Biochemist: What is the starting design, and how does it sit on its target?

The target is the UPF0231 protein in the hemN 3' region of Mannheimia haemolytica: MEYQFTHSIHGVVAKCSMDHEAFARWLNAEITENPSQLAPIFAEIEKCRAAFPNHYECVFEGREYSLYFDYDEVMAKANNLDAAFDDEEMEEGFQFYNEESIAFCGLDDFEKFLKAYQHFVQTYH

The starting design is an 87-residue minibinder: SPNLEGLSPEERREVRQKELAWELAMLIIMAEVLERKIRRGQISREKAERLLREYEERFRELEAEADAQARKRRAKRLLEEVRALVA

In silico complex, binder last:
């Protein structure tokens, strides 16, 4: 997963590589206005690791995007995903997904992404 | 050797596993869409049951062959949740 952070007049903006755009969308929608929300996410990441080899799954439901993860993989998903599919698309099956609507990465890569964001914010504030 | 694949047996298995993981991701998306349509009353019970049976059958095929454990766990849990909504 590749990413970058920039300042805008509205705050920090994240961008991710093509296959991981939903992670940037999630961060921009759910975190950048309230960075203190990262603390409970980091705590749950550690719980997932501490539970290994036992399964522990965490869900963070946002207003626009939600996160789902265990010790292995993270999923970010747009909350209104069903608005992108009509009845005919459901009948025929979905042959590709919108990279802005859902993405997956490893838990370690996700943590690095969050720490990079945190470092960027601290450096400029 | 056929250039169509041009791959060792190990490389062919890796390509196949990527395809299966991608199909699991699509199944997760379709199951999430179905769940939301059921919750919003935007799909008939008969159509929801038919689609869910199709997704469950596809999942059983993917579960037997795919290595992607995290996606298999997520898909299975999601399909079970949707089944409870249709019941």
């Amino acid at each position: 997963m590749e990413y970058q952070f920039t300042h805008s007049i509205h705050g920090v903006v994240a961008k991710c590589s093509m296959d991981h755009e939903a992670f940037a969308r999630w961060l921009n929608a759910e975190i950048t206005e309230n960075p203190s929300q990262l603390a409970p996410i980091f705590a749950e990441i550690e719980k997932c690791r501490a539970a290994f080899p036992n399964h522990y799954e965490c869900v963070f439901e946002g207003r626009e995007y939600s996160l789902y993860f265990d010790y292995d993989e993270v999923m970010a998903k747009a909350n209104n995903l069903d608005a992108a599919f009509d009845d005919e698309e459901m009948e025929e099956g979905f042959q590709f997904y919108n990279e802005e609507s859902i993405a997956f990465c490893g838990l370690d890569d996700f943590e690095k992404f969050l720490k990079a964001y945190q470092h960027f914010v601290q450096t400029y504030h | 050797s056929p250039n169509l694949e041009g791959l060792s047996p190990e490389e062919r298995r890796e390509v196949r596993q990527k395809e299966l993981a991608w199909e699991l991701a699509m199944l997760i998306i379709m199951a999430e869409v179905l769940e939301r349509k059921i919750r919003r009353g935007q799909i008939s019970r008969e159509k929801a049951e038919r689609l869910l049976r199709e997704y469950e059958e596809r999942f059983r095929e993917l579960e037997a062959e795919a290595d992607a454990q995290a996606r298999k766990r997520r898909a299975k849990r999601l399909l079970e949740e949707v089944r409870a909504l249709v019941a």

Structural biologist: All structures and effects on binding here are computed predictions, not measurements. The binder's first helix lays Trp22, Ala25, Met26, Ile29, Met30, Val33 and Leu34 against a hydrophobic patch that includes target Leu81, Phe85, Met90, Phe94, Tyr97 and Phe104. Its second helix reaches target Asp87 and Glu91, while its third offers arginines to target Glu57, Asp70 and Glu73.

Biochemist: What does Ala25Leu do in the first helix?

Structural biologist: It is predicted to destabilize the complex. Ala25 rests against target Phe104, and the leucine design has no reliable placement. I infer that there is little room for a larger side chain.

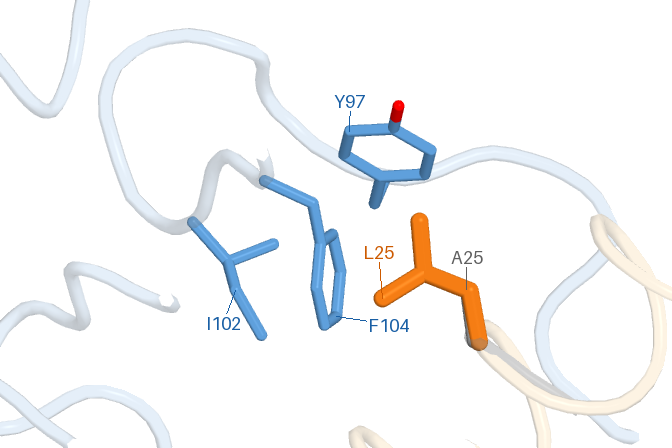
Ala25Leu laid onto the earlier pose near target Tyr97, Ile102 and Phe104, with the old side chain gray, the new one orange and target residues blue. Only one of the repeated predictions is pictured each time, with dashes for its possible hydrogen bonds; the text goes by what most predictions agree on, which may be fewer bonds.

Biochemist: What about Arg36Gln, Gln42Phe, Ala70Asp and Arg77Glu together?

Structural biologist: That design is predicted to bind far worse, and its pose is uncertain. Originally, Ala70 touches target Asp72 and Arg77 pairs with target Glu57. Placing acids beside those acids probably causes repulsion, though no single mutation can be blamed.

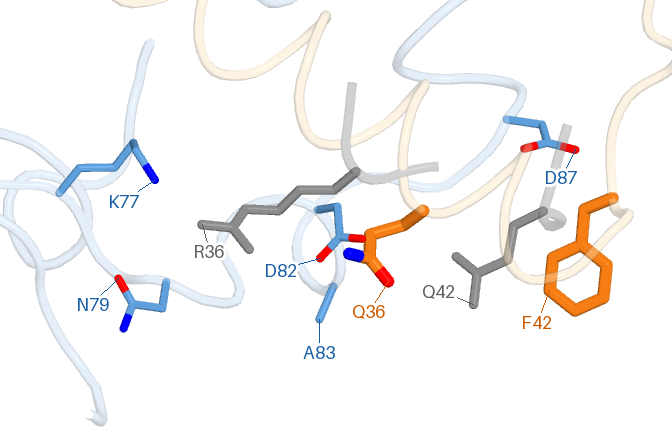
Arg36Gln and Gln42Phe laid onto the earlier pose near target Lys77, Asp82 and Asp87.

Biochemist: And Arg50His, in the second helix?

Structural biologist: Predicted binding is about the same, so the start stays. The salt bridge to target Glu91 dwindles to a glancing contact and some first-helix packing goes, while binder Tyr55 gains a hydrogen bond to the backbone of target Met90. That bridge appears dispensable.

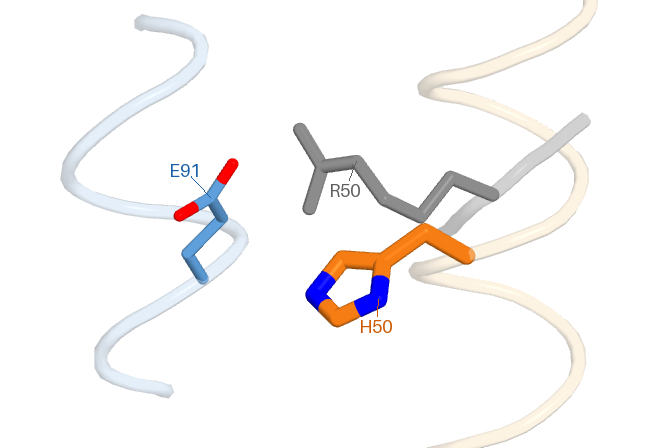
Arg50His beside target Glu91.

Biochemist: How do Ile28Leu, Arg36Lys, Lys37Asn and Arg71Met fare?

Structural biologist: Together they are predicted to bind worse, with no dependable pose. Methionine cannot keep Arg71's salt bridge to target Glu73, and asparagine may be too short for Lys37's hydrogen bond to the backbone of target Phe85. Either could contribute.

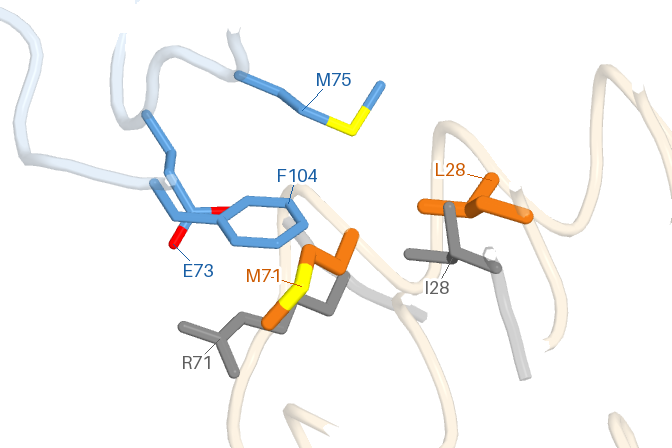
Arg71Met and Ile28Leu near target Glu73, Met75 and Phe104.

Biochemist: What happens with Ile29Val, Lys47Arg, Tyr55Val and Arg74Leu?

Structural biologist: The set is predicted to destabilize the complex. Valine trims Ile29, which sits amid the target's hydrophobic patch, and leucine removes the charge that pairs Arg74 with target Glu57. The new arrangement is unresolved, so these remain possible causes.

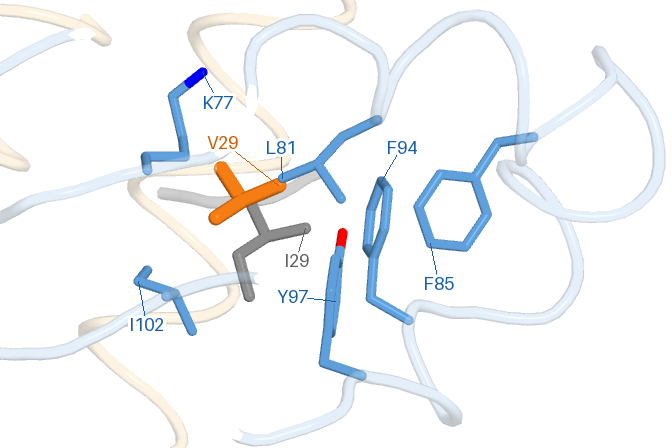
Ile29Val among target Leu81, Phe85, Phe94, Tyr97 and Ile102.

Biochemist: And Leu34Lys alone?

Structural biologist: It is predicted to bind far worse. Leu34, in the first helix, lies against target Met90, and the lysine design cannot be placed with confidence. A charge in that greasy contact probably costs too much, because it must shed water to fit.

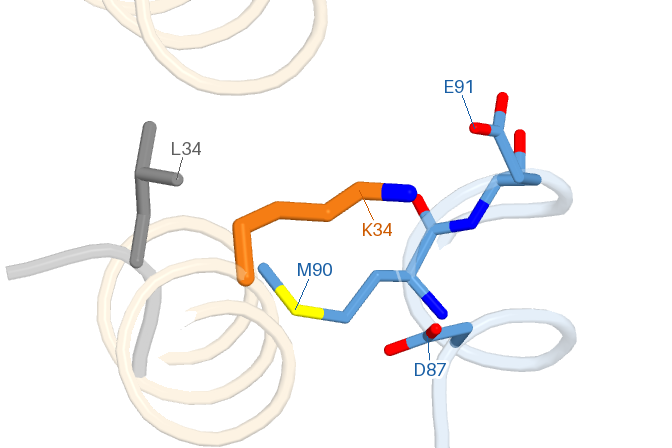
Leu34Lys laid onto the earlier pose near target Asp87, Met90 and Glu91.

Biochemist: What does Arg40Val do, farther along that helix?

Structural biologist: It leaves predicted binding essentially unchanged and is not kept. The salt bridge to target Asp82 disappears, and valine finds no lasting partner. Solvent competes well for peripheral salt bridges, which may explain the indifference.

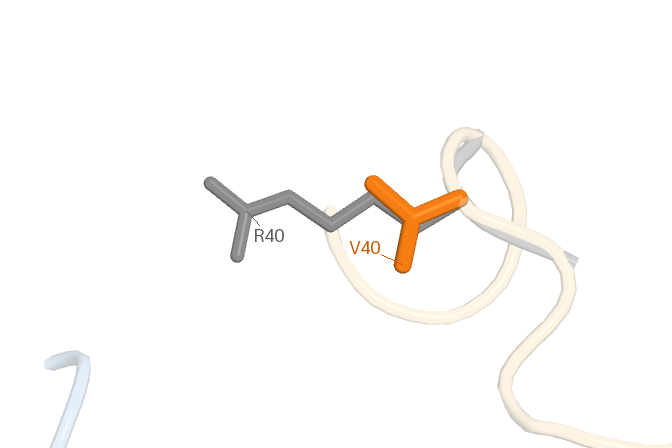
Arg40Val, with the old binder laid onto the new pose and no target residue close enough to draw.

Biochemist: What about Glu81Arg, in the third helix?

Structural biologist: It is predicted to stabilize the complex greatly, giving the best design so far. The glutamate has no steady partner, whereas arginine forms a salt bridge with target Glu57. Reversing the charge plausibly suits this acidic surface. The pose also shifts: binder Met26, Leu27 and Ile28 gain contacts with target Phe85, Met90 and Met75, respectively, while binder Ile29 leaves target Phe94 and Tyr97. The benefit may therefore extend beyond the bridge.

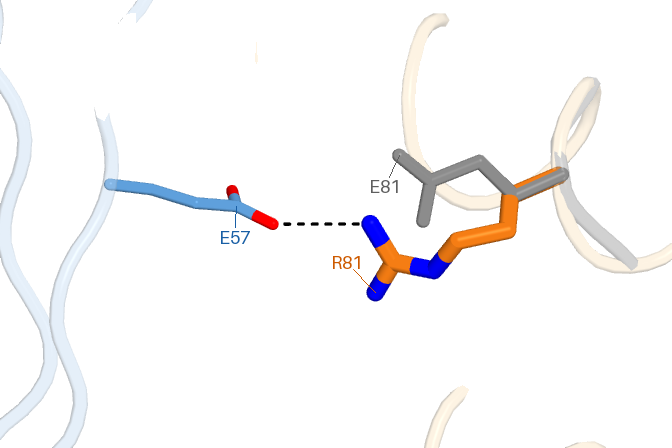
Glu81Arg beside target Glu57, with the old binder laid onto the new pose.

Biochemist: With Arg81 carried forward, what does Glu32Met do?

Structural biologist: This design is predicted to bind far better again and becomes the best design so far. Glu32, in the first helix, pairs with target Lys77 at the start, but in the shifted pose it only grazes that lysine and target Tyr68 and Met75. Methionine settles against Tyr68 and Met75. A flexible, nonpolar side chain apparently covers this strand surface better than a poorly paired acid.

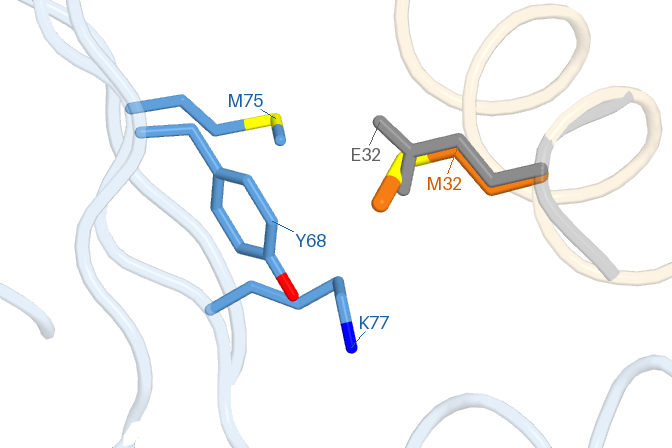
Glu32Met near target Tyr68, Met75 and Lys77.

Biochemist: Keeping both mutations, what about Ile28Glu, one helical turn away?

Structural biologist: It is predicted to destabilize the complex. Glutamate still touches target Met75, as isoleucine does, but binder Met32 loses its own contact there. An acid seems a poor neighbor for this nonpolar cluster.

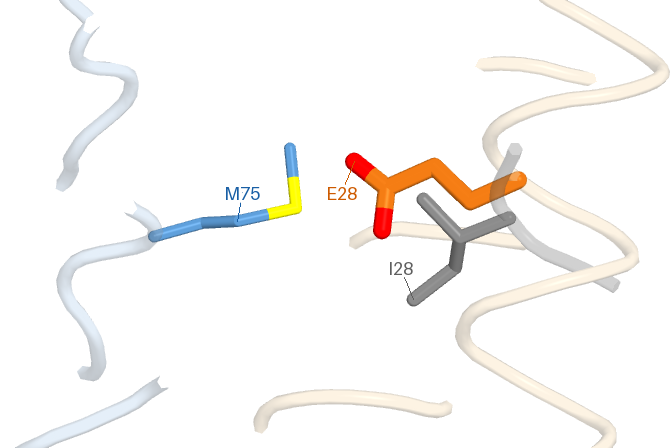
Ile28Glu beside target Met75.

Biochemist: How about Ile29Val, Glu54Ile, Ala70Pro and Arg71Pro?

Structural biologist: Predicted binding is comparable, so none is carried forward. Val29 keeps target Leu81 and Phe85 but loses Ile102. Pro71 retains target Phe104 without the bridge to Glu73, Pro70 meets target Cys105, and position 54 still has no steady contact. New packing elsewhere, including binder Ile28 against target Phe104, may offset the losses.

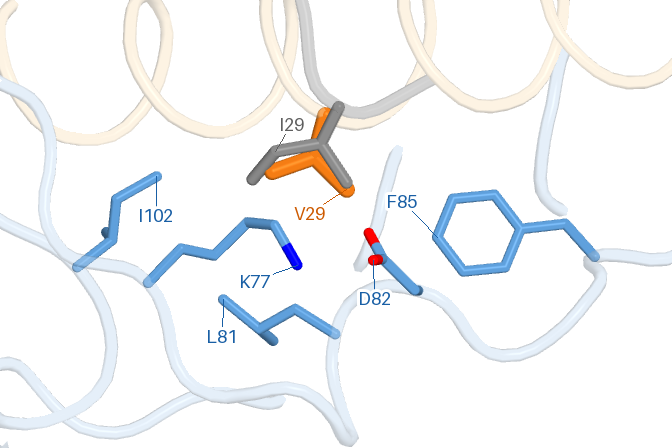
Ile29Val near target Leu81, Phe85 and Ile102.

Biochemist: And Met26Ile, Ile29Phe, Arg71Lys and Arg74Trp?

Structural biologist: That design is predicted to bind far worse. Lys71 preserves the salt bridge to target Glu73, while Trp74 trades arginine's polar bonds for broad contact with the target's strands. In the first helix, Ile26 and Phe29 both lose target Phe85 and meet Tyr97, which binder Trp22 no longer touches. Disturbed packing there is a plausible cause, but the effects cannot be separated.

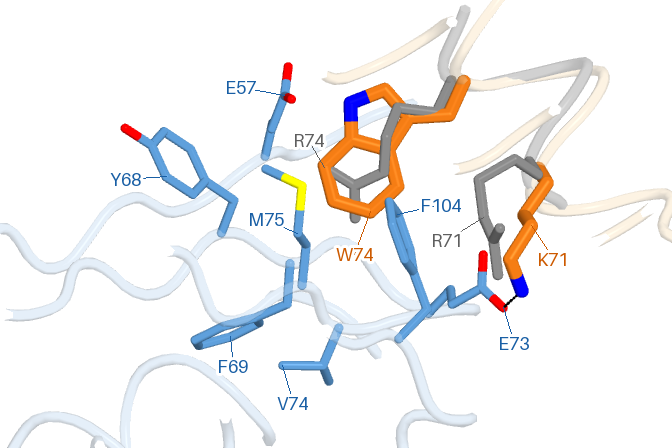
Arg74Trp and Arg71Lys near target Tyr68, Glu73, Met75 and Phe104.

Biochemist: What does Arg71Gln do by itself?

Structural biologist: It is predicted to bind worse. Glutamine stays against target Phe104 but gives up the salt bridge to Glu73, and binder Arg74 loses its hydrogen bond to that glutamate's backbone. The arginine may help seat this part of the third helix.

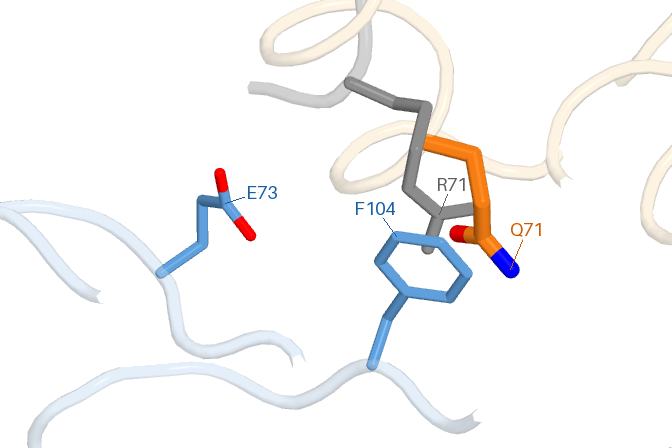
Arg71Gln beside target Glu73 and Phe104.

Biochemist: And Arg71Val?

Structural biologist: It too is predicted to destabilize the complex, again keeping target Phe104 and losing Glu73. Both single mutations point to a useful charge, although the tolerated combination containing Pro71 suggests that the need depends on its surroundings.

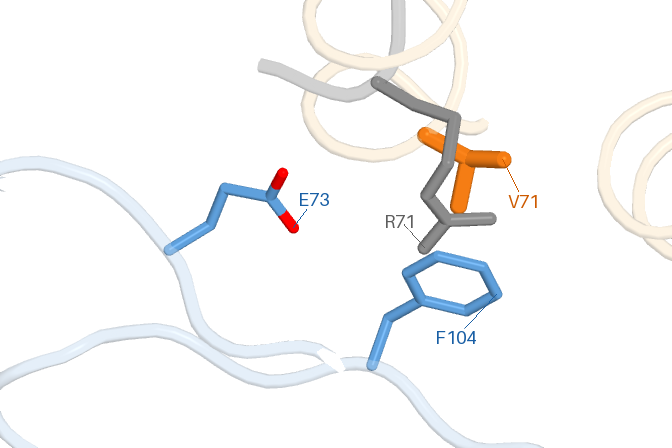
Arg71Val beside target Glu73 and Phe104.

Biochemist: What about Lys47His, in the second helix?

Structural biologist: The predicted stability hardly changes, and lysine stays. In this pose it forms a salt bridge with target Glu88, which histidine replaces with a hydrogen bond. That target loop seems to accept either polar partner.

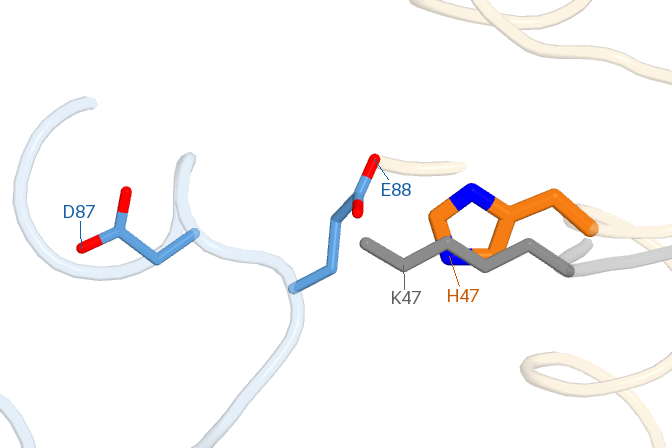
Lys47His near target Asp87 and Glu88.

Biochemist: How does Ile28Trp fare?

Structural biologist: It is predicted to bind worse. Tryptophan keeps target Met75 and adds Tyr68, but binder Met32 loses Met75 and binder Ile29 loses target Ile102. The large ring probably gains its contact at its neighbors' expense.

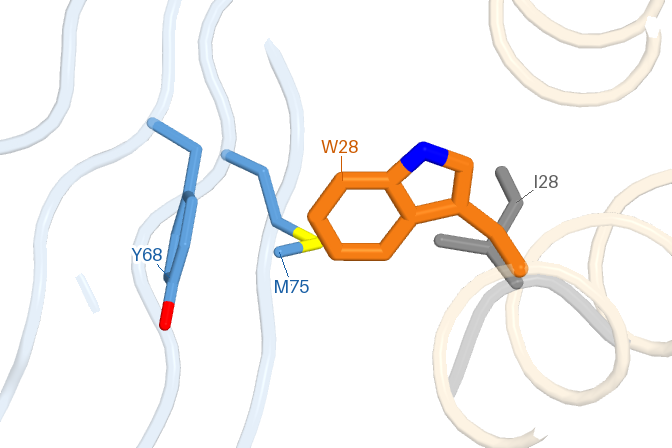
Ile28Trp beside target Tyr68 and Met75.

Biochemist: What happens with Glu11Gly, Ile29Val, Met30Ala and Ala70Pro?

Structural biologist: They are predicted to stabilize the complex, and all four enter the best design so far. Val29 keeps target Leu81 and Phe85 while exchanging Ile102 for Lys77. Ala30 keeps target Phe85 but releases Met90. Pro70 touches target Asp72 and Glu73 as alanine does, and position 11 has no stable contact either way. Smaller side chains may let the first helix sit more comfortably, but the contacts do not clearly explain the gain.

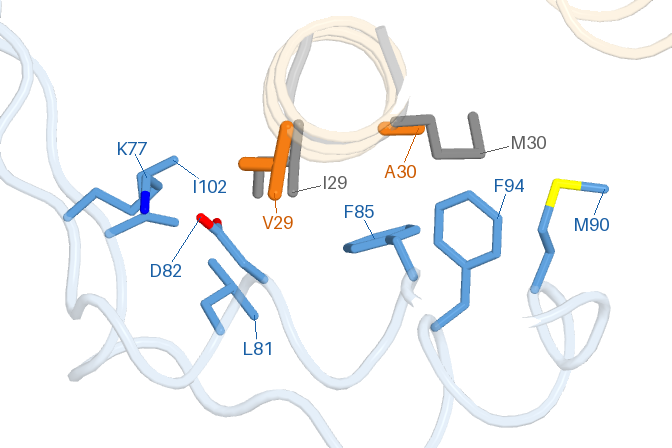
Ile29Val and Met30Ala near target Lys77, Leu81, Phe85, Met90 and Ile102.

Biochemist: From there, what about Ile28Ala, Tyr55Lys, Arg71Pro and Arg74Trp?

Structural biologist: The design is predicted to bind about equally well and is not adopted. Ala28 loses target Met75, and Lys55 hydrogen-bonds to the backbone of target Met90 in place of tyrosine's packing. Both salt bridges to target Glu73 vanish, but Trp74 hydrogen-bonds to it and spreads over target Tyr68, Val74, Met75 and Phe104, perhaps compensating.

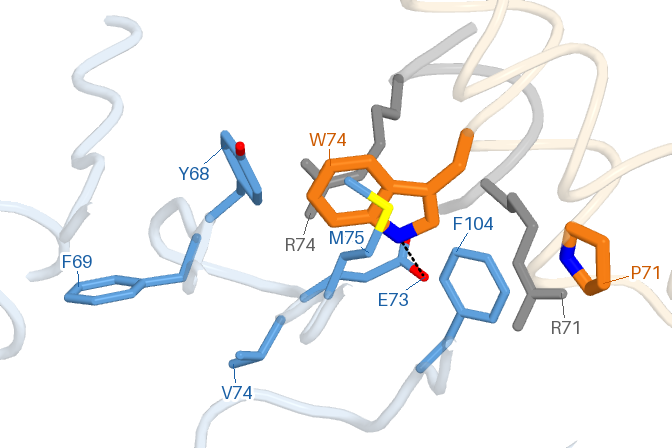
Arg74Trp and Arg71Pro near target Tyr68, Glu73, Met75 and Phe104.

Biochemist: Which design is best overall?

Structural biologist: The one carrying Glu11Gly, Ile29Val, Met30Ala, Glu32Met, Ala70Pro and Glu81Arg. It is predicted to bind far better than the start, with a confidently modelled interface.

Its sequence is: SPNLEGLSPEGRREVRQKELAWELAMLIVAAMVLERKIRRGQISREKAERLLREYEERFRELEAEADAQPRKRRAKRLLERVRALVA

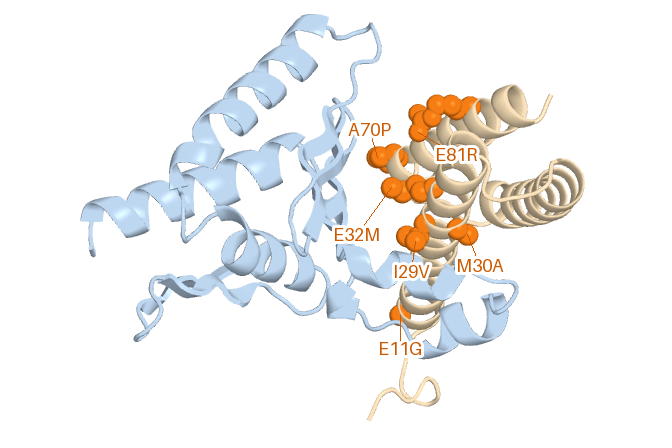
The final complex, with the target pale blue, the binder pale orange and side chains that differ from the start as orange spheres.

Biochemist: So what does this target want from a binder?

Structural biologist: The predictions favor a closely fitted nonpolar face on the first helix and a positively charged third helix. The clearest gains come from arginine at binder position 81, facing target Glu57, and methionine at 32, covering target Tyr68 and Met75. Around these, binder Trp22 and Met26 meet target Tyr97, while Val29, Ala30 and Val33 gather around target Phe85. Position 25 favors alanine over leucine, and 28 favors isoleucine over an acid or a bulky ring. Binder Arg71 and Arg74 pair with target Glu73, although some combinations manage without them.

The predictions argue against lysine at 34, against glutamine or valine alone at 71 and, less directly, against acids on the third helix's contact face. The salt bridges at binder positions 40, 47 and 50 appear to leave more freedom.